Client: The target is a cytoplasmic protein from Bacillaceae: MRFPKDEDGQTLELLYKNGVDFNKKHQLDFFIVLENEKDAFELGRELEERNFMFTIEEDPETKEWVCCVTKEMYLDYDEIVSFQKELNKLSKPFNGYCDGWGTLVE

The starting nanobody, numbered sequentially along its chain, is: EVQLVESGGGVVQPGGSLRLSCAASGFPIRYSTTAWYRQAAGIERELIASIIGIDIIKYVDSVKGRFTISRDNSENTMYLQMNSLRAEDTGLYYCARINRRSSTPDYWGQGTLVTVSS

Consultant: All structures and binding outcomes here come from computed models of the complex rather than measurements.

Client: How does the nanobody mutant p.Gly53Asn/p.Asn99Trp fare?

Consultant: It ranks worse than the start, which remains the parent for further mutations. Binder Gly53 in CDR2 grazes target Phe54 and Thr55, while Asn99 in CDR3 hydrogen-bonds to target Asp59. Bulky tryptophan may disrupt that bond, but the mutant has no reliable pose to confirm it.

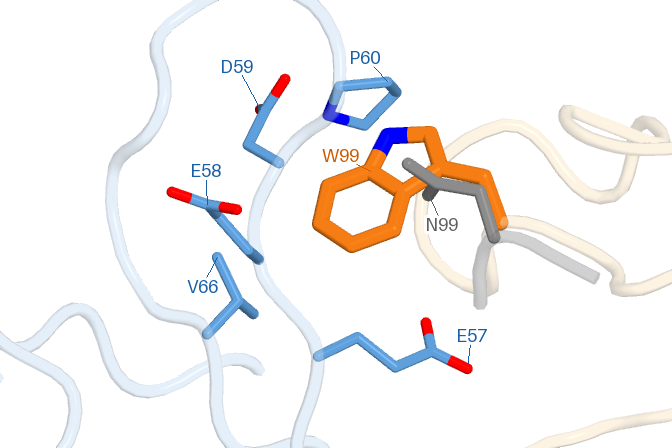
The p.Asn99Trp site, with the old side chain gray, the new one orange, and target residues including Asp59 and Pro60 blue. Dashes in these pictures mark polar contacts in a single prediction; some don't hold up in repeat predictions, and the text doesn't count them.

Client: What about p.Ile98Lys/p.Tyr107Ile in CDR3?

Consultant: The pair is predicted to be damaging. Binder Ile98 only brushes target Glu57, whereas Tyr107 rests against target Pro60. Aromatic rings suit proline's flat face, so losing tyrosine could matter, although the new contacts are uncertain and neither mutation is isolated.

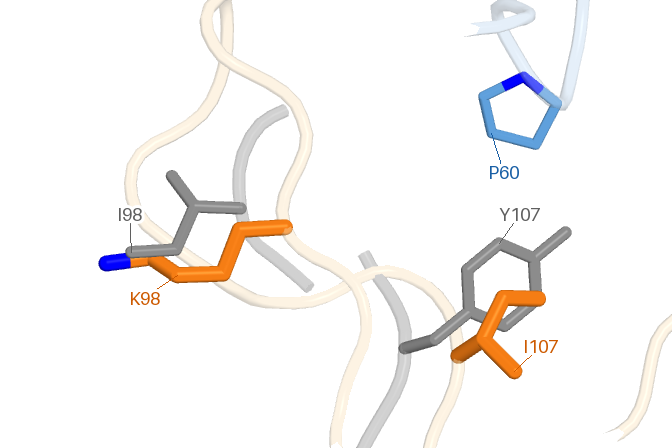
Mutations p.Ile98Lys/p.Tyr107Ile with target Pro60.

Client: And p.Tyr31Pro/p.Ser32Glu in CDR1?

Consultant: This ranks below the parent. Binder Tyr31 lies against target Phe41, Phe54 and Ile56, hydrogen-bonds to Glu48, and pairs its backbone with that of Ile56. Binder Ser32 skims target Thr55 and Ile56. The mutant cannot be placed confidently, but proline lacks both the aromatic ring and a backbone NH, and glutamate brings negative charge toward an acidic surface.

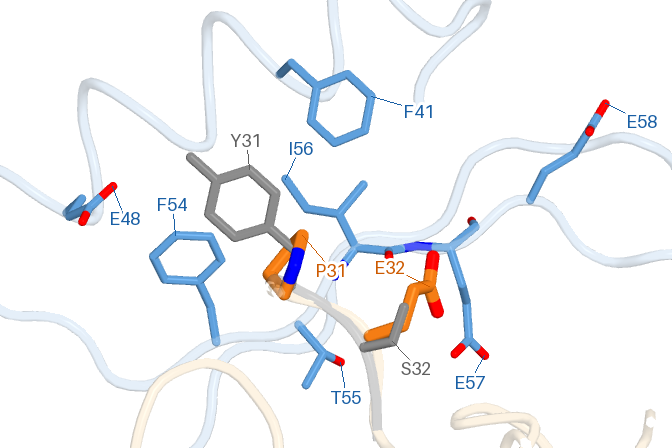
Mutant p.Tyr31Pro/p.Ser32Glu laid onto the parent's pose, with target Phe41, Glu48, Phe54 and Ile56.

Client: What does p.Asn99Arg do alone?

Consultant: It is predicted to be damaging. Asparagine's hydrogen bond to target Asp59 gives way to an uncertain pose. Arginine might seem a natural partner for aspartate, so I infer that size or geometry matters more here than opposite charge.

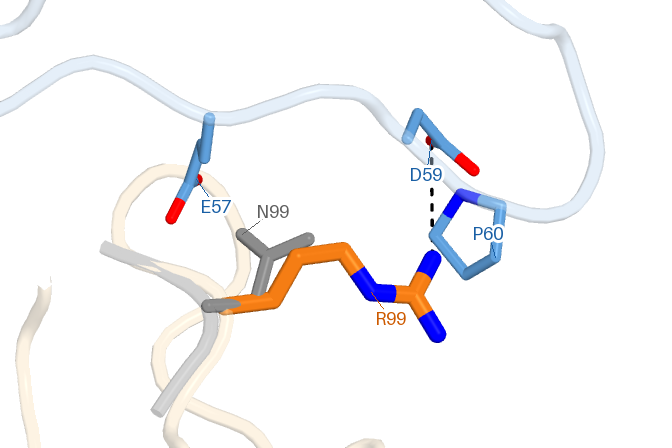
Mutation p.Asn99Arg beside target Glu57, Asp59 and Pro60.

Client: How about p.Tyr31Arg/p.Asn99Gln?

Consultant: That mutant ranks worse. Arginine replaces the ring that meets target Phe41 and Phe54, while glutamine extends the amide that reaches target Asp59 by a carbon. Either could spoil the fit, but there is no dependable model of their contacts.

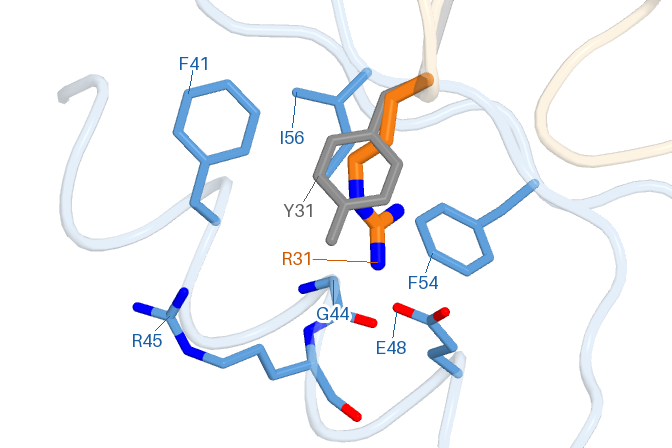
Mutation p.Tyr31Arg laid onto the parent's pose, near target Phe41, Glu48 and Phe54.

Client: What happens with p.Arg30Ile/p.Asn99Arg?

Consultant: The ranking is worse than the parent's. Binder Arg30 in CDR1 forms a salt bridge with Glu48 on a target helix, which isoleucine cannot do. The pose is unresolved, and since p.Asn99Arg is unfavorable alone, the bridge's own value stays unclear.

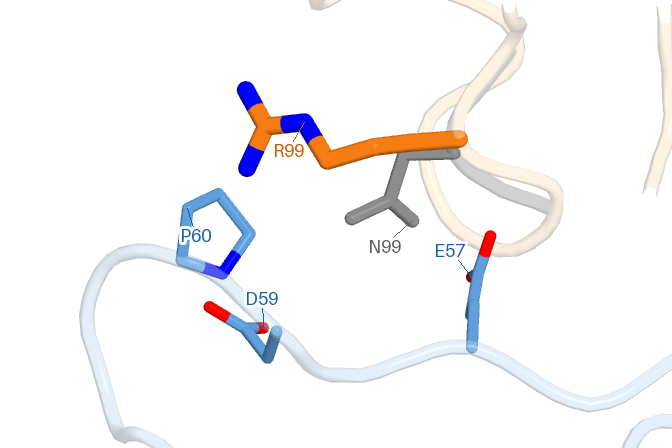
The p.Asn99Arg site of this double mutant, with target Glu57, Asp59 and Pro60.

Client: And with serine, p.Arg30Ser/p.Asn99Arg?

Consultant: This too is predicted to be damaging. Serine is polar but short and uncharged, so it cannot reproduce the bridge to target Glu48. No trustworthy pose emerges, and binder Arg99 again confounds the comparison.

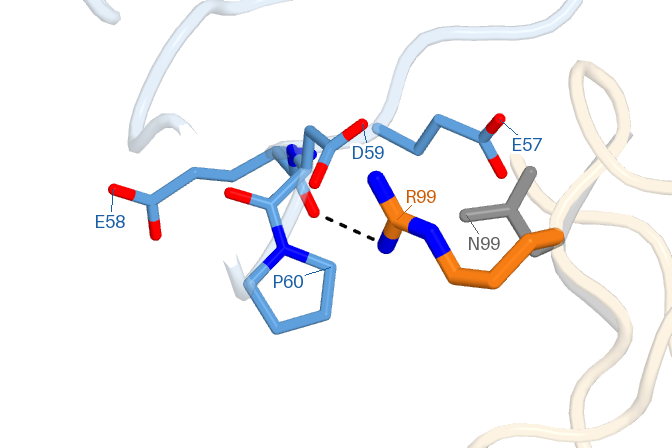
Mutation p.Asn99Arg alongside target Glu57, Glu58, Asp59 and Pro60.

Client: Where does p.Asn99Arg/p.Arg101Phe rank?

Consultant: Below the parent, which is still the starting design. Binder Arg101 in CDR3 leans on target Phe31 and engages target Asp99 through a salt bridge and a hydrogen bond to its backbone. Phenylalanine could offer packing but neither polar interaction. Its placement is unreliable, and p.Asn99Arg might account for the result anyway.

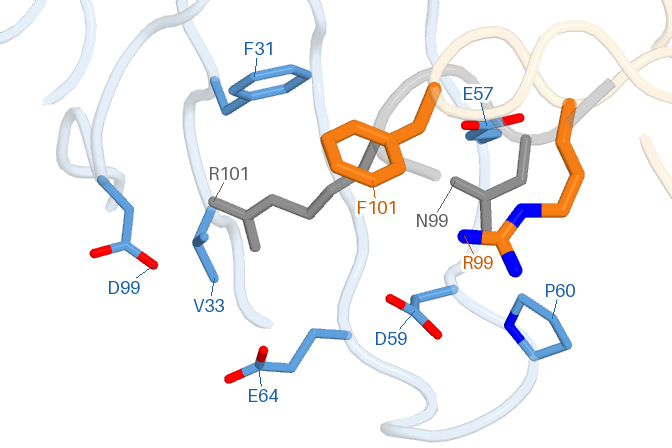
Mutations p.Asn99Arg/p.Arg101Phe with target Phe31, Asp59, Glu64 and Asp99.

Client: What about p.Gly53Leu/p.Ile56Leu in CDR2?

Consultant: It ranks far better and becomes the parent. Where glycine offered only glancing contact, binder Leu53 settles against target Met53, Phe54 and Thr70. Binder position 56 loses its contact with Met53, so covering this largely nonpolar strand surface with Leu53 is the likelier explanation, though the mutations are not separated.

Elsewhere, binder Arg100 gains a hydrogen bond to target Thr55, and binder Asp106 comes near the like-charged target Glu57. Some packing is lost, between binder Tyr31 and target Ile56, and between binder Ile54 and target Glu48 and Phe54.

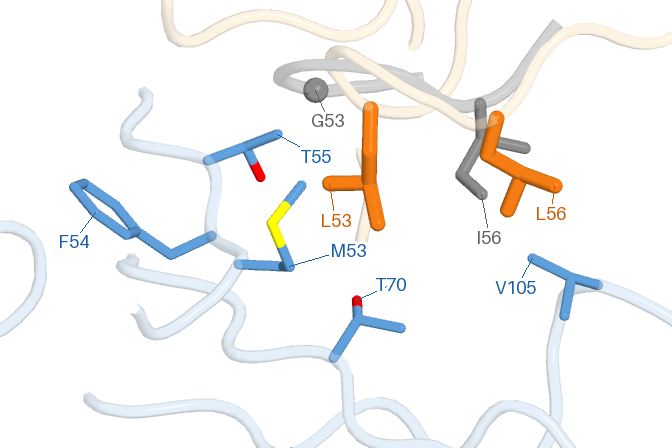
Mutations p.Gly53Leu/p.Ile56Leu, with the old binder laid onto the new pose, near target Met53, Phe54 and Thr70.

Client: On that parent, what does p.Lys58Asp/p.Ile98Val do?

Consultant: It is predicted to be strongly damaging. Binder Lys58 in CDR2 lightly contacts target Val105 and Glu106, as Ile98 does target Glu57. Aspartate could repel Glu106, and valine might support CDR3 less well, but such faint contacts do not explain so large a drop, and the mutant's pose is uncertain.

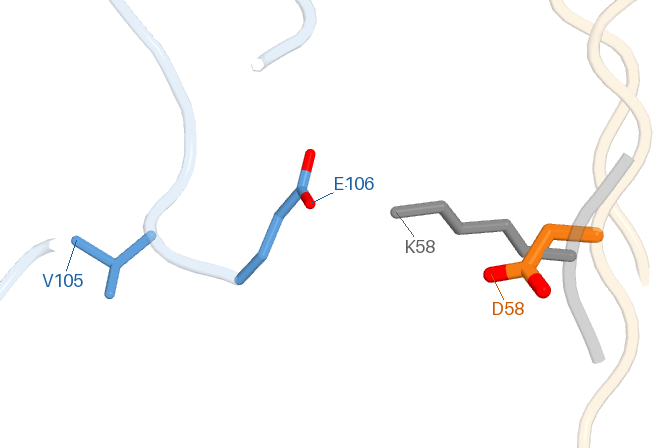
Mutation p.Lys58Asp near target Val105 and Glu106.

Client: And p.Leu56Tyr/p.Asp106Ile?

Consultant: That ranks far worse. Binder Leu56 has no consistent target partner, while Asp106 in CDR3 sits against target Pro60 and near Glu57. Removing a like charge sounds helpful, yet no convincing complex results. Aspartate may help shape the loop, or the larger tyrosine may fit poorly.

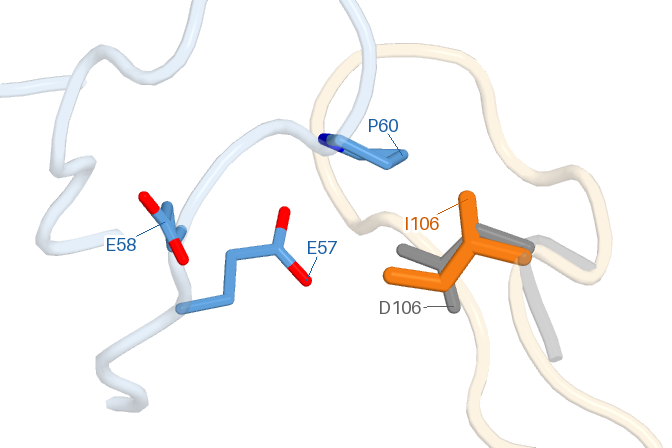
Mutation p.Asp106Ile with target Glu57, Glu58 and Pro60.

Client: How does p.Arg97Ser/p.Ser103Thr compare?

Consultant: These CDR3 mutations are predicted to be very damaging together. Binder Arg97 hydrogen-bonds to the backbone of target Glu58, whereas Ser103 makes no lasting contact. Serine at 97 probably cannot reach that backbone, although without a reliable pose an effect of threonine on the loop remains possible.

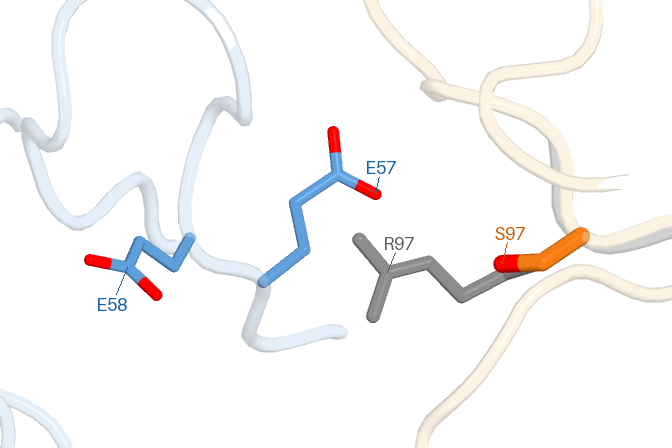
Mutation p.Arg97Ser laid onto the parent's pose, beside target Glu57 and Glu58.

Client: What is the prediction for p.Ser32Arg/p.Asn99Ile?

Consultant: A much worse ranking. Binder Arg32 trades serine's light contacts for a salt bridge to target Glu57. Binder Asn99 only skirts target Glu57, Asp59 and Pro60 in this parent, and isoleucine keeps just the touch on Glu57. The pose also shifts, breaking binder Pro28's packing with target Phe41 and the hydrogen bonds from Tyr31 to target Glu48 and Arg97 to target Glu58. Those losses apparently outweigh the new bridge.

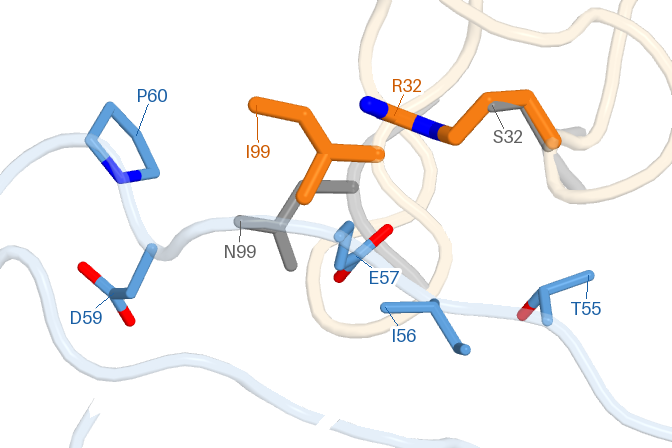
Mutations p.Ser32Arg/p.Asn99Ile with target Thr55, Glu57 and Asp59.

Client: What about p.Asp106Leu by itself?

Consultant: It ranks far below the parent. Leucine removes the charge near target Glu57 and could in principle pack with Pro60, yet the binder's placement becomes doubtful. Together with the isoleucine mutant, this suggests that aspartate has a role, perhaps in loop conformation, that its target contacts do not reveal.

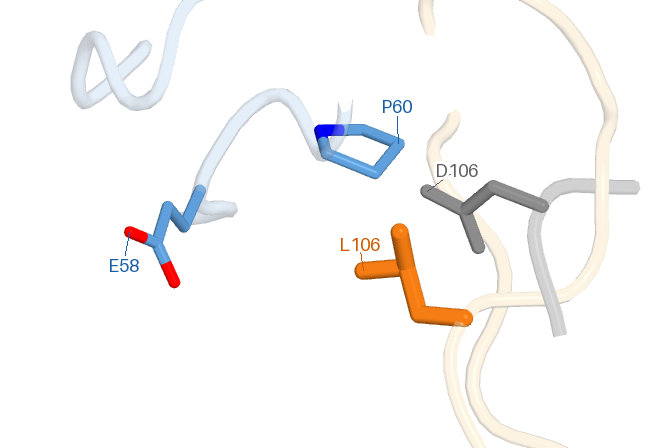
Mutation p.Asp106Leu beside target Glu58 and Pro60.

Client: And p.Ser102Arg by itself?

Consultant: This is predicted to be highly advantageous and is carried forward. Binder Ser102 in CDR3 has no regular partner, but arginine forms salt bridges with target Asp59 and Glu61. Its length and positive charge seem well suited to this acidic stretch, where a strand runs into a loop. Binder Ile52 also gains packing against target Leu104.

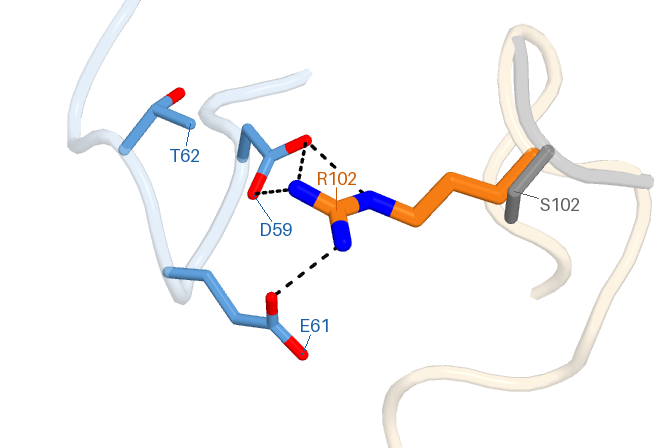
Mutation p.Ser102Arg with target Asp59, Glu61 and Thr62.

Client: How does p.Thr33Ala in CDR1 fare?

Consultant: It ranks worse than the new parent. Threonine and alanine both make only marginal contact with target Thr55. Binder Arg101 gains a salt bridge to target Glu64, while Ile52 loses target Leu104. The local contacts do not explain the decline, so the effect may be indirect.

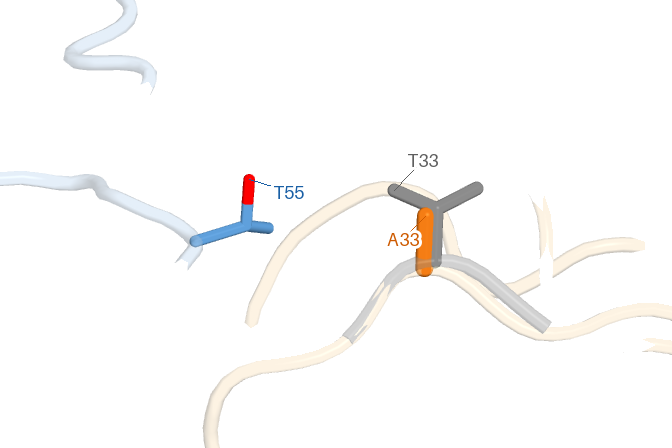
Mutation p.Thr33Ala next to target Thr55.

Client: What comes of p.Tyr31Phe/p.Tyr107Glu?

Consultant: The pair is predicted to be severely damaging. Binder Phe31 preserves the ring packing and the backbone bond with target Ile56 but, lacking a hydroxyl, loses the hydrogen bond to target Glu48. Binder Glu107 gives up target Pro60 and adds negative charge near an acidic region. Hydrogen bonds from binder Arg97 and Arg101 to the target backbone also disappear. Either mutation could be responsible.

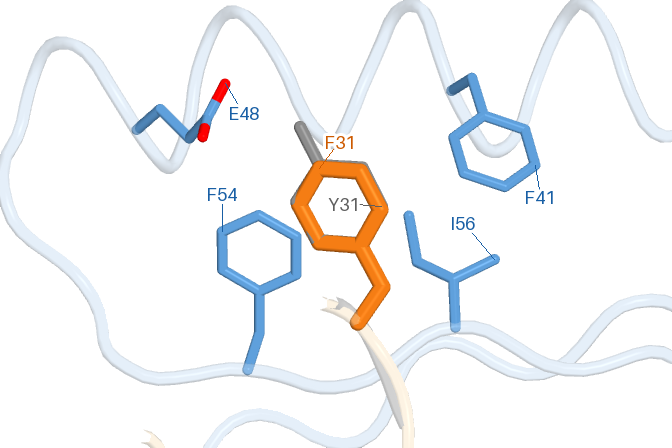
Mutation p.Tyr31Phe among target Phe41, Glu48, Phe54 and Ile56.

Client: What about p.Leu53Gly/p.Ser103Tyr?

Consultant: It ranks far worse. Binder Ser103 only grazes target Val105, whereas tyrosine hydrogen-bonds to target Asp29 and lies against Leu104. Glycine, however, surrenders leucine's packing with target Met53, Phe54 and Thr70, which is the likelier cost. Binder Tyr31 regains packing with target Ile56, Ile54 moves its contact from target Met53 to Glu48, and Ile52 loses target Leu104.

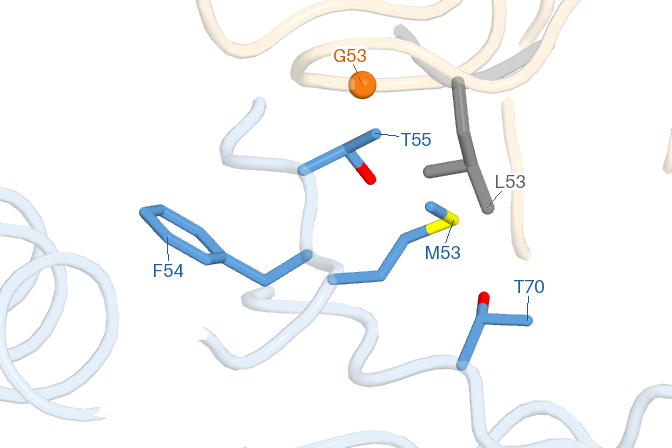
Mutation p.Leu53Gly with target Met53, Phe54, Thr55 and Thr70.

Client: And p.Ile54Glu/p.Ser103Tyr?

Consultant: This mutant ranks better, and both mutations are kept. Binder Tyr103 again reaches target Asp29 with a hydrogen bond and packs against Leu104, while Glu54 in CDR2 retains only a trace of isoleucine's contact with target Met53. Binder Arg101 adds a bridge to target Glu64, and Ile52 loses target Leu104. Tyrosine's hydroxyl and ring plausibly drive the gain, though glutamate may contribute. The result also points to losing Leu53 as the previous mutant's problem.

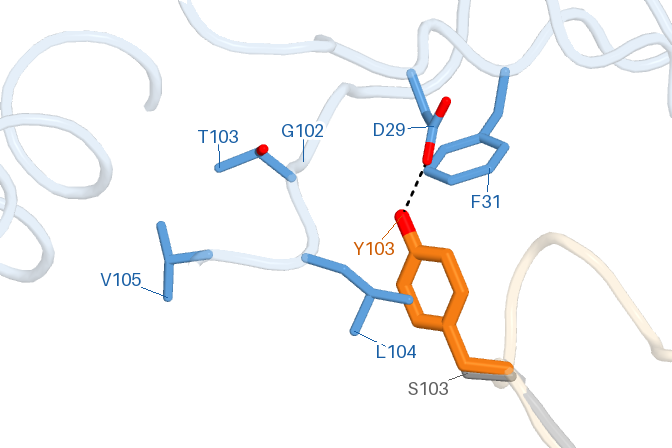
Mutation p.Ser103Tyr with target Asp29, Phe31 and Leu104.

Client: Which design ranks best overall?

Consultant: The one carrying p.Gly53Leu/p.Ile54Glu/p.Ile56Leu/p.Ser102Arg/p.Ser103Tyr ranks far better than the start and has a confidently predicted interface. Its sequence is: EVQLVESGGGVVQPGGSLRLSCAASGFPIRYSTTAWYRQAAGIERELIASIILEDLIKYVDSVKGRFTISRDNSENTMYLQMNSLRAEDTGLYYCARINRRRYTPDYWGQGTLVTVSS

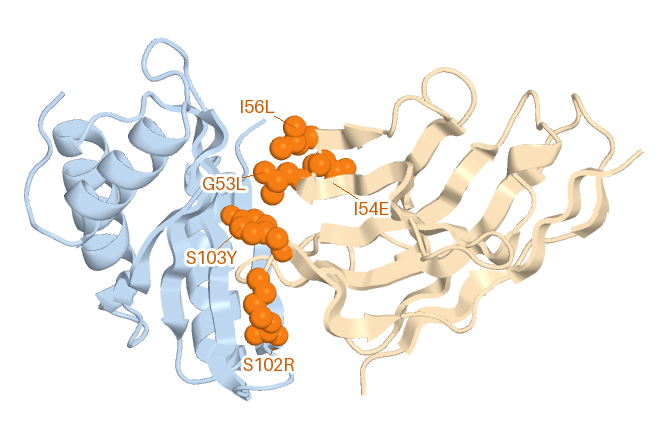
The whole final complex, with the target pale blue, the binder pale orange and side chains that differ from the start as orange spheres.

Client: What does this target want from a binder?

Consultant: The predictions favor nonpolar packing around target Phe41, Met53 and Phe54, supplied by binder Pro28, Tyr31 and Leu53. Tyr31 also pairs with the backbone of target Ile56 and joins Arg30 in holding target Glu48.

In CDR3, they favor long, positive side chains at particular positions: Arg100 for target Asp29, Arg101 for target Glu64 and Asp99, Arg102 for target Asp59, and Arg97 for the backbone of target Glu58. Tyrosine suits position 103, against target Asp29 and Leu104, and position 107, against target Pro60.

They argue against shrinking binder Leu53 or Thr33, making Asp106 hydrophobic, or replacing the small amide of Asn99. Mutants that alter Tyr31, Lys58, Arg97 or Tyr107 also rank worse, though always with another mutation present. Despite the target's acidity, added positive charge is favored only where it seems to reach a partner without disturbing the existing fit.